# A nanobody against stage III sporulation protein D

A surface crowded with charges is awkward to bind, because every polar group that a binder covers gives up water and needs something in return. The target, stage III sporulation protein D from the Terrabacteria group, offers such a site: its helices and loops mix acidic and basic side chains with a few aromatic ones. Nothing here is measured, and both the structures and the outcomes are computed predictions.

Target sequence: MHDYIKERTIRIGKYVVETRKTVRVIAKEFGVSKSTVHKDLSERLPEINPELANQVKEVLEYHKSIRHLRGGEATRKKYKFEPENETGNHNQPKPVG

Starting nanobody: DVQLVESGGGLVQPGGSLRLSCAASGFTFSTSIMGWFRQAPGKEREFIGAIYGGVGPIYYAISERGRFTISRDNSKNTLYLQMNSLRPEDTAVYYCAAQIRPGDDLSPPSSFDYWGQGTLVTVSS

Predicted structure:
Amino acid sequence: MHDYIKERTIRIGKYVVETRKTVRVIAKEFGVSKSTVHKDLSERLPEINPELANQVKEVLEYHKSIRHLRGGEATRKKYKFEPENETGNHNQPKPVG
Amino acid sequence: DVQLVESGGGLVQPGGSLRLSCAASGFTFSTSIMGWFRQAPGKEREFIGAIYGGVGPIYYAISERGRFTISRDNSKNTLYLQMNSLRPEDTAVYYCAAQIRPGDDLSPPSSFDYWGQGTLVTVSS
């Protein structure tokens, strides 16, 4: 594992515990992908700092629990089948040029 | 348009110091990964180090550890490279680079989306 991956993993882990921000927000702030943040926290951090990984896991499980609740409600309203999920919601409608 | 403009290069004696600046525009600087590379004549572009967005860490190539310091000033959209204890081997064109798309790999030049024109540093007695 490259040194920068270890440093990033620990920094993200501590930041999750301190701020309780979601993976999506943290990925955007750091300039990395959501899948990278997930891999750091779920696969790499337990090998580096198991105690911190347990603390992070609790935060991530909390986010999952409220996302499912919120997503369910939004899906029911939305999925009378409305694609607020996003996508075409607002990418730039016009092509370049 | 994305622009990166390096400055601060010049002629310096061995053992001297220089601070390079990289003025950035056209993207969200504070959340982008920024990096410094250099290219000596006849050689491939070499990774010096990079800084993640937000409160993310700074990573330095092992060979540069201890002599070079990367910093950023988000209020001025400027990336810095402080170089100390310069040696003739440090003679190169120094490039600022940005990953404005989400990135995971710091060292390959292909990971960086945008590049400055470079600033020449010459270390000579």
């Amino acid at each position: 594992m490259h040194d920068y991956i270890k440093e990033r993993t620990i920094r993200i882990g501590k930041y999750v515990v301190e701020t309780r921000k979601t993976v999506r927000v943290i990925a955007k702030e750091f300039g990395v992908s959501k899948s990278t943040v997930h891999k750091d926290l779920s696969e790499r951090l337990p090998e580096i700092n198991p105690e911190l990984a347990n603390q992070v896991k609790e935060v991530l499980e909390y986010h999952k629990s409220i996302r499912h609740l919120r997503g369910g409600e939004a899906t029911r309203k939305k999925y009378k089948f409305e694609p607020e999920n996003e996508t075409g919601n607002h990418n730039q409608p016009k092509p370049v040029g | 348009d994305v622009q990166l403009v390096e400055s601060g290069g010049g002629l310096v004696q061995p053992g001297g110091s220089l601070r390079l600046s990289c003025a950035a525009s056209g993207f969200t600087f504070s959340t982008s990964i920024m990096g410094w590379f250099r290219q000596a004549p006849g050689k491939e572009r070499e990774f010096i180090g990079a800084i993640y967005g937000g409160v993310g860490p700074i990573y330095y190539a092992i060979s540069e550890r201890g002599r070079f310091t990367i910093s950023r000033d988000n209020s001025k959209n400027t990336l810095y490279l402080q170089m100390n204890s310069l040696r003739p081997e440090d003679t190169a064109v120094y490039y600022c680079a940005a990953q404005i798309r989400p990135g995971d790999d710091l060292s390959p030049p292909s990971s960086f989306d945008y590049w400055g024109q470079g600033t020449l540093v010459t270390v000579s007695s």

In the starting model, the binder's CDR1 rests Thr31 and Ile33 against target Glu29 and Gly31. CDR2 makes backbone hydrogen bonds to target Glu29 and Phe30 and extends along the helix bearing Tyr4, Glu7, Arg8 and Arg11. CDR3 reaches both target Tyr4 and the loop from Gly31 to Ser33. Each mutant is made from the best design so far, and its edits are kept only if the prediction improves.

## CDR2 and CDR3 on the target's helix and loop

The first mutant has methionine in place of Gly56 and aspartate in place of Pro57. Gly56 grazes target Arg11 and Phe30, while Pro57 lies against target Glu7, Arg8 and Arg11. The edits are predicted to render the binder far less potent at binding the target. No reliable complex emerges. Aspartate may be repelled by target Glu7, or the loop may need its glycine, but the pair cannot separate these ideas.

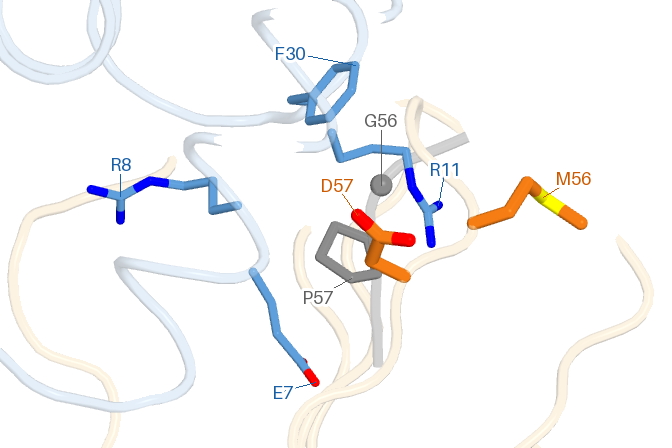
Binder Met56 and Asp57 are laid onto the earlier pose beside target Glu7, Arg8, Arg11 and Phe30, with old side chains gray, new ones orange and target residues blue. Throughout, dashed lines are the polar contacts of just the one model drawn; the discussion ignores those that don't recur across predictions.

Next come tryptophan in place of Tyr52, lysine in place of Pro57 and tyrosine in place of Asp104. Tyr52 touches target Arg8 and Val32, Pro57 sits on the helix, and Asp104 hydrogen-bonds to target Arg8, Ser33 and Thr36. The combination is a large predicted loss for binding, with no dependable pose. Lysine would face two target arginines, and tyrosine may fit poorly among the aspartate's polar partners.

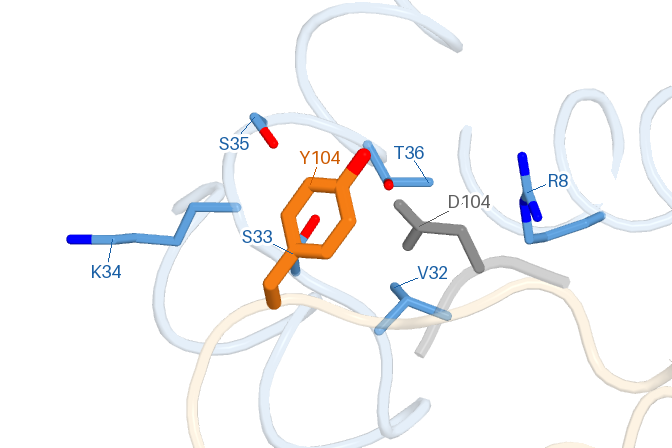
Tyrosine in place of Asp104 is overlaid on the earlier pose near target Arg8, Ser33 and Thr36.

Glutamine in place of Val55 is paired with asparagine in place of Pro102. The valine nestles against target Tyr15 and Phe30, the proline against target Val32 and Ser33. If these edits are engineered into the binder, the target is expected to find it a much looser partner. The placement becomes uncertain, perhaps because two compact nonpolar contacts give way to amides that are costly to take out of water.

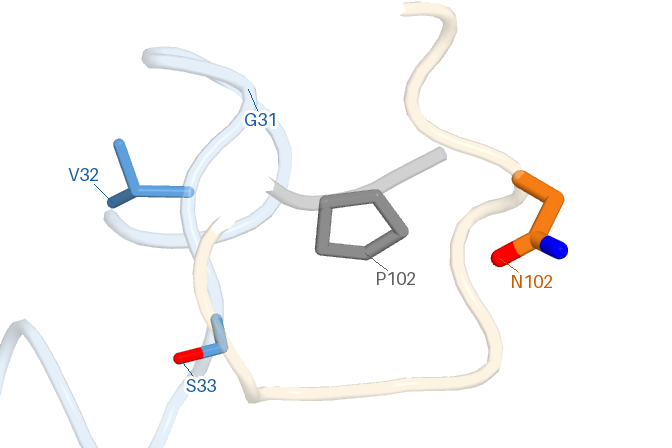
Asparagine in place of Pro102 is set on the earlier pose beside target Gly31, Val32 and Ser33.

A single edit puts alanine in place of Gly103, whose backbone hydrogen-bonds to that of target Gly31. Computed binding after this edit is far worse than that of the best design so far, and no pose can be trusted. Since only a methyl group is added, this turn of CDR3 probably needs either glycine's small size or its unusual backbone angles.

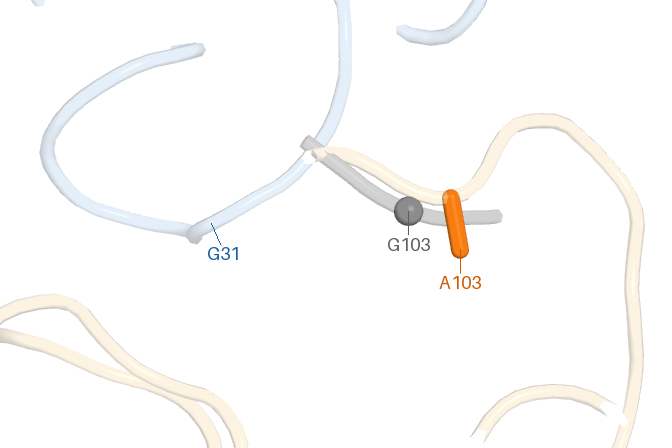
Alanine in place of Gly103 is shown with target Gly31.

Histidine in place of Pro57 alters only the residue lying on target Glu7, Arg8 and Arg11. In the prediction, this mutant looks like a much worse binder than the best design so far. There are no credible new contacts to inspect. A polar imidazole may be a poor match for the hydrocarbon stems of these charged side chains.

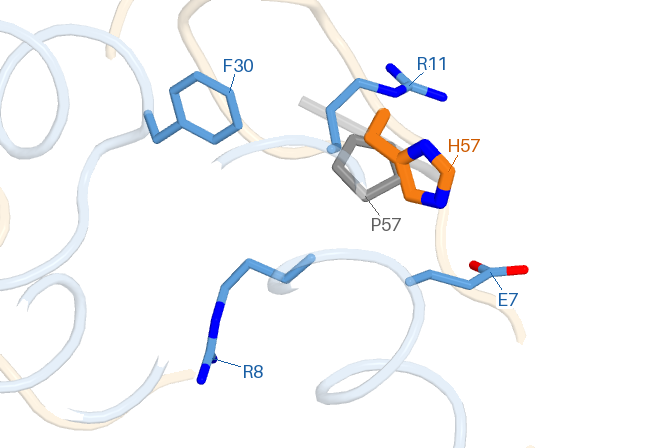
Histidine in place of Pro57 is superimposed on the earlier pose among target Glu7, Arg8, Arg11 and Phe30.

The next mutant carries threonine in place of Val55, which touches target Tyr15 and Phe30, and phenylalanine in place of Asp105, which hydrogen-bonds to target Tyr4. As modelled, the pair renders the binder far less potent and leaves its position unresolved. Threonine keeps valine's shape but brings a hydroxyl to an aromatic patch, while phenylalanine removes a carboxylate. Either could be responsible.

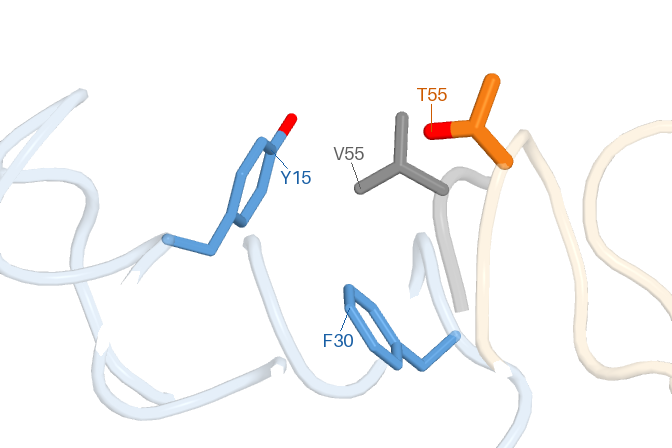
Threonine in place of Val55 is laid onto the earlier pose next to target Tyr15 and Phe30.

Proline in place of Asp105 and valine in place of Leu106 change two neighbours that meet target Tyr4, the first by a hydrogen bond and the second by packing. This is a heavy computed loss for binding. No convincing complex forms, possibly because proline and the branched valine constrain CDR3 as well as removing its polar contact at that spot.

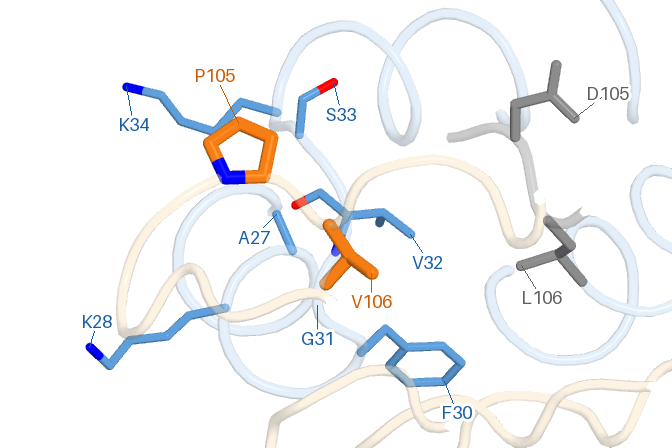
Binder Pro105 and Val106 are overlaid on the earlier pose, with target residues including Phe30, Gly31, Val32 and Ser33.

## CDR1 and the length of CDR2

Tyrosine in place of Thr31 comes with tyrosine in place of Ile58. Thr31 leans on target Glu29 and shares a backbone hydrogen bond with target Gly31, whereas Ile58 only brushes target Glu7. With both built in, the target is predicted to find the binder a far looser partner. The pose is too uncertain for contacts to explain why.

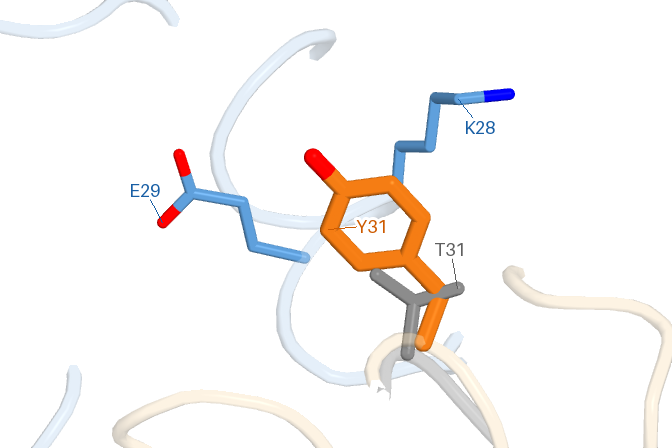
Tyrosine in place of Thr31 is set on the earlier pose near target Lys28 and Glu29.

Another mutant combines threonine in place of Ser30, arginine in place of Tyr59 and threonine in place of Pro102. Ser30 skims target Glu29, Tyr59 covers target Asp3 and Tyr4, and Pro102 meets target Val32 and Ser33. Predicted binding falls far below that of the best design so far, still the starting nanobody. No stable placement is found, and losing the packing of the tyrosine and proline rings is a plausible cause.

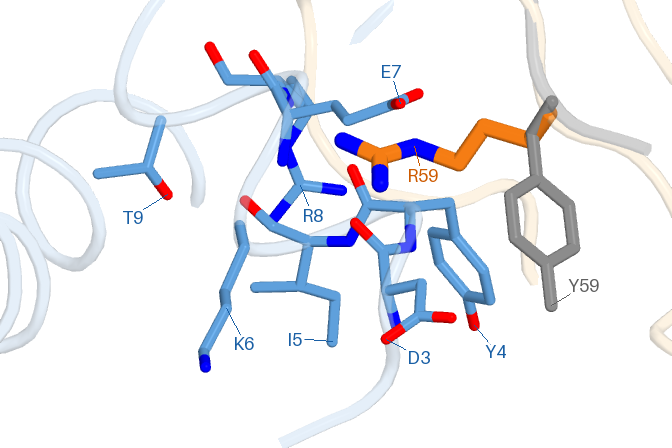
Arginine in place of Tyr59 is superimposed on the earlier pose along target Asp3 to Thr9.

Asparagine in place of Ile33, phenylalanine in place of Pro57 and glutamate in place of Pro109 follow. Ile33 rests on target Gly31, Pro57 on target Glu7, Arg8 and Arg11, and Pro109 has no lasting contact. This mutant looks, in the model, like a better binder than the best design so far, and all three edits are carried forward.

The pose shifts. Phe57 keeps the proline's partners and adds target Tyr4 and Phe30, Asn33 hydrogen-bonds to the backbone of target Gly31, and Glu109 remains unengaged. Binder Val55 gains a backbone hydrogen bond to target Glu29, binder Thr31 loses its contacts, and binder Tyr52 trades its hydrogen bond to target Arg8 for packing against Tyr4. A nonpolar ring spanning the target's aromatics is an attractive explanation, although no edit is tested alone.

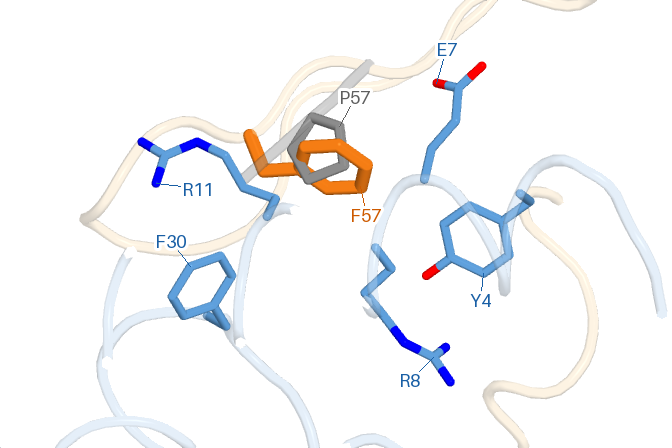
Phenylalanine in place of Pro57 is shown among target Tyr4, Glu7, Arg8, Arg11 and Phe30.

## The CDR2 turn beside target Glu29

The next edits are tyrosine in place of Asn33, lysine in place of Gly53 and tyrosine in place of Val55. Asn33 bonds to target Gly31, Gly53 lightly contacts target Glu29 to Gly31, and Val55 sits against target Tyr15, Glu29 and Phe30. Together they are expected to render the binder much less potent. No trustworthy pose results, and three larger side chains may simply crowd a place where the backbones run close.

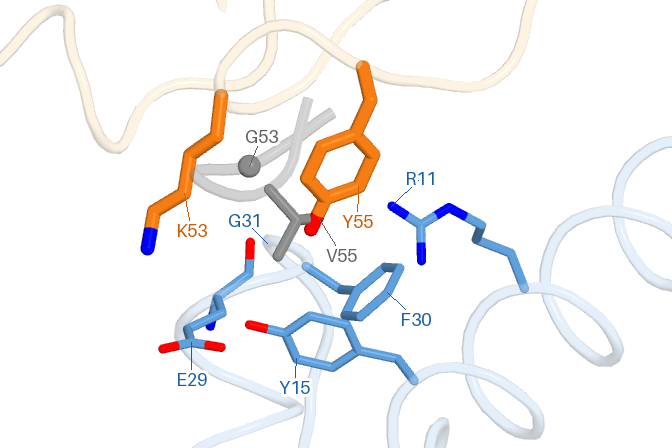
Binder Lys53 and Tyr55 are laid onto the earlier pose near target Arg11, Tyr15, Glu29, Phe30 and Gly31.

Leucine in place of Tyr52 joins histidine in place of Gly53 and phenylalanine in place of Leu106. Tyr52 presses on target Tyr4, Gly53 skirts target Glu29 to Gly31, and Leu106 just reaches target Ile5 and Arg44. The set is a large modelled loss for binding, with an ill-defined complex. Crowding at binder position 53 is again possible, but the other edits may contribute.

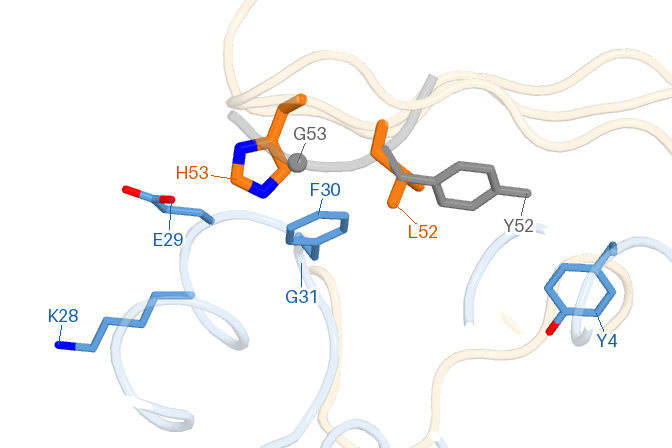
Binder Leu52 and His53 appear with target Tyr4 and Lys28 to Gly31.

Arginine in place of Gly54 is paired with alanine in place of Gln99. Gly54 makes a backbone hydrogen bond to target Glu29, and Gln99 has no persistent target contact. If these edits are engineered in, the target is predicted to find the binder a tighter partner, so both are kept.

Arg54 retains the backbone bond and also lies against target Glu29, whose charge complements its own. In CDR3, Gly103 regains its backbone bond to target Gly31, and Asp105 forms salt bridges with target Lys39 and Arg44. Ala99 makes no steady contact but might let that loop settle differently, so the credit cannot be divided.

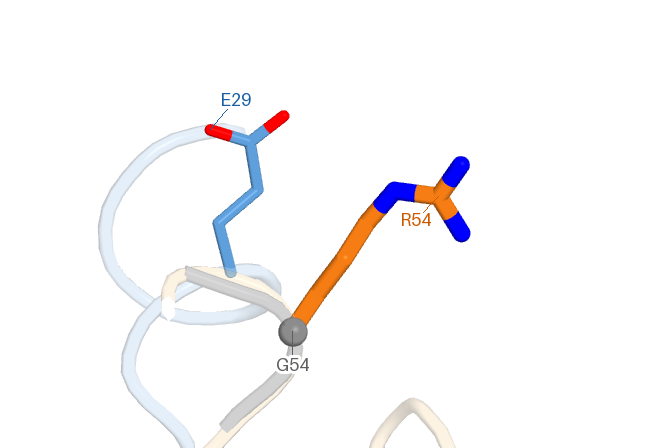
Arginine in place of Gly54 is shown beside target Glu29.

Lysine in place of Gly53 now appears alone, at the residue that grazes target Glu29, Phe30 and Gly31. Modelled binding is far worse than that of the best design so far. The lysine finds no steady partner and the pose moves. New contacts form with target Tyr4 and Phe30, but binder Arg54 and Val55 lose their backbone bonds to target Glu29, and binder Asn33 lets go of target Gly31. Glycine probably matters here because it leaves room for its neighbours to bond.

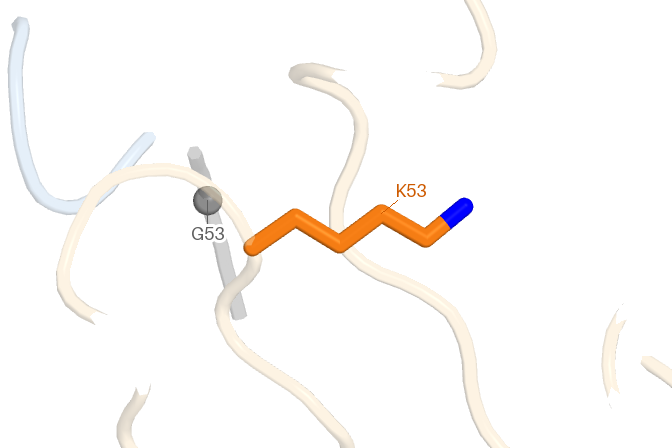
Lysine in place of Gly53 is shown with the old binder laid onto the new pose and no target residue near enough to draw.

## The aromatic face around target Tyr4

This mutant has phenylalanine in place of Tyr52, arginine in place of Phe57 and phenylalanine in place of Tyr59. All three old rings touch target Tyr4; Tyr59 also meets target Glu7, and Phe57 reaches Glu7, Arg8, Arg11 and Phe30. By computation it looks like a far worse binder than the best design so far, and it cannot be placed reliably. A positive charge beside two target arginines is a likely problem, though the missing hydroxyls may also count.

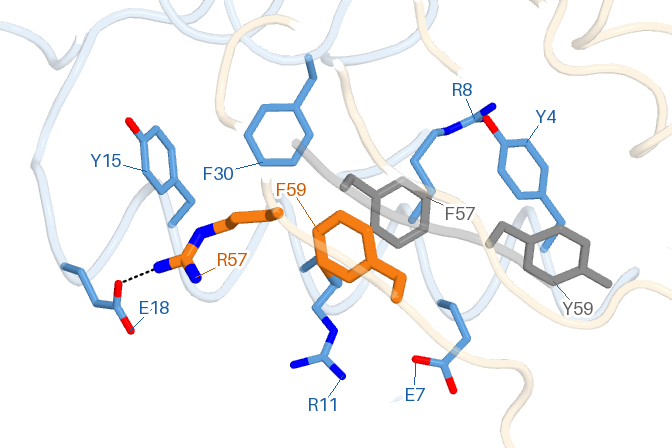
Binder Arg57 and Phe59 are drawn with target residues including Tyr4, Glu7, Arg8, Arg11 and Phe30.

Methionine in place of Tyr59 changes one ring lying on target Tyr4 and Glu7. The edit is predicted to render the binder much less potent. Met59 still touches target Tyr4 but leaves Glu7, and the binder's framework Arg65 loses its salt bridges to target Asp3 and Glu7. The rigid ring seems to support this edge of the interface in a way that a flexible chain does not.

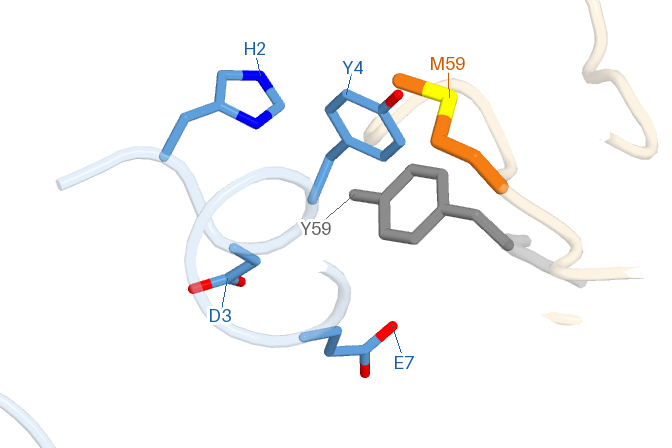
Methionine in place of Tyr59 is shown near target His2, Asp3, Tyr4 and Glu7.

## CDR3 from target Tyr4 to Arg44

Phenylalanine in place of Ser107 alters a residue in glancing contact with target Tyr4. The edit is a predicted gain for binding and is carried forward. Phe107 itself still only brushes that tyrosine, so direct packing does not explain the result. Binder Asp105 gains a hydrogen bond to target Thr36, which suggests an indirect effect on how CDR3 sits.

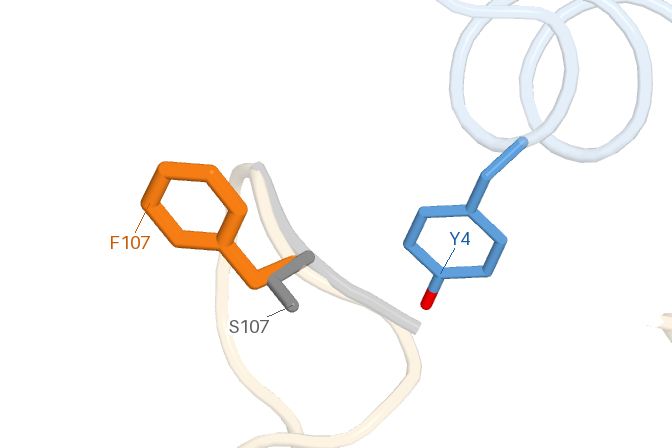
Phenylalanine in place of Ser107 is shown with target Tyr4.

Asparagine in place of Pro102 comes with serine in place of Asp105. Pro102 rests on target Val32 and Ser33, while Asp105 forms salt bridges with target Arg8, Lys39 and Arg44 and hydrogen-bonds to Thr36. Expected binding after these edits is far worse than that of the best design so far. Ser105 keeps only a backbone bond to target Arg8, and Asn102 lies on target Gly31 and Val32. Binder Asp104 picks up hydrogen bonds to target Ser33 and Thr36, while binder Arg54 loses one to target Tyr15. The vanished salt bridges are a likely cause, although the proline may matter too.

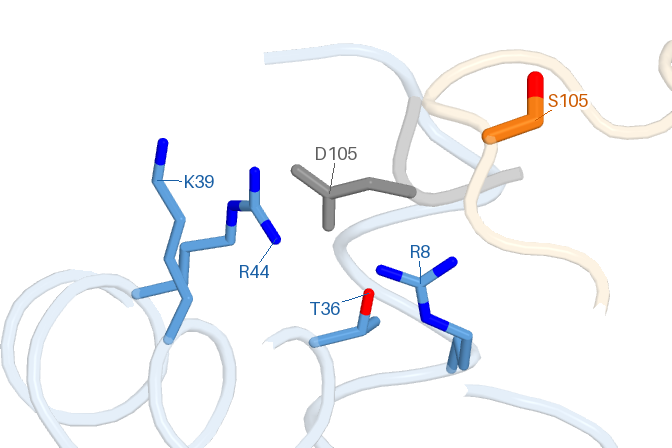
Serine in place of Asp105 is shown among target Arg8, Thr36, Lys39 and Arg44.

## The whole interface

The best design overall carries Asn33, Arg54, Phe57, Ala99, Phe107 and Glu109, and is predicted to bind far better than the starting nanobody, with a confidently modelled interface.

Final sequence: DVQLVESGGGLVQPGGSLRLSCAASGFTFSTSNMGWFRQAPGKEREFIGAIYGRVGFIYYAISERGRFTISRDNSKNTLYLQMNSLRPEDTAVYYCAAAIRPGDDLFPESSFDYWGQGTLVTVSS

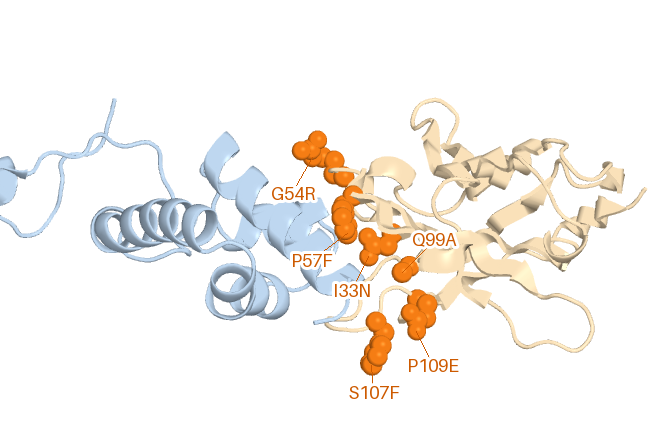
The final complex has the target in pale blue and the binder in pale orange, with side chains that differ from the start as orange spheres.

The predictions favor an aromatic centre flanked by complementary charges. Phenylalanine at binder position 57 spans target Tyr4 to Phe30 across Glu7, Arg8 and Arg11, with binder Tyr52 and Tyr59 also meeting Tyr4. Compact nonpolar residues suit the adjoining patches: binder Val55 on target Tyr15 and Phe30, and binder Pro102 on target Val32 and Ser33. Phenylalanine is also favored at binder position 107, apparently indirectly.

Around this centre, the models favor aspartate at binder position 105 facing target Arg8, Lys39 and Arg44, and arginines at 54 and 65 pairing with target Glu29 and Glu7. Some like charge is tolerated, since binder Arg54 lies near target Lys21 and binder Asp105 near target Asp40. Binder Asn33, Arg54, Val55 and Gly103 hydrogen-bond to the target backbone at Glu29 and Gly31.

Single edits give the clearest warnings: the predictions favor keeping glycine at binder positions 53 and 103, and avoiding histidine at 57 and methionine at 59. Combined edits argue less firmly against a charge at 57, polar replacements at 55 and 102, and removal of the carboxylate at 105.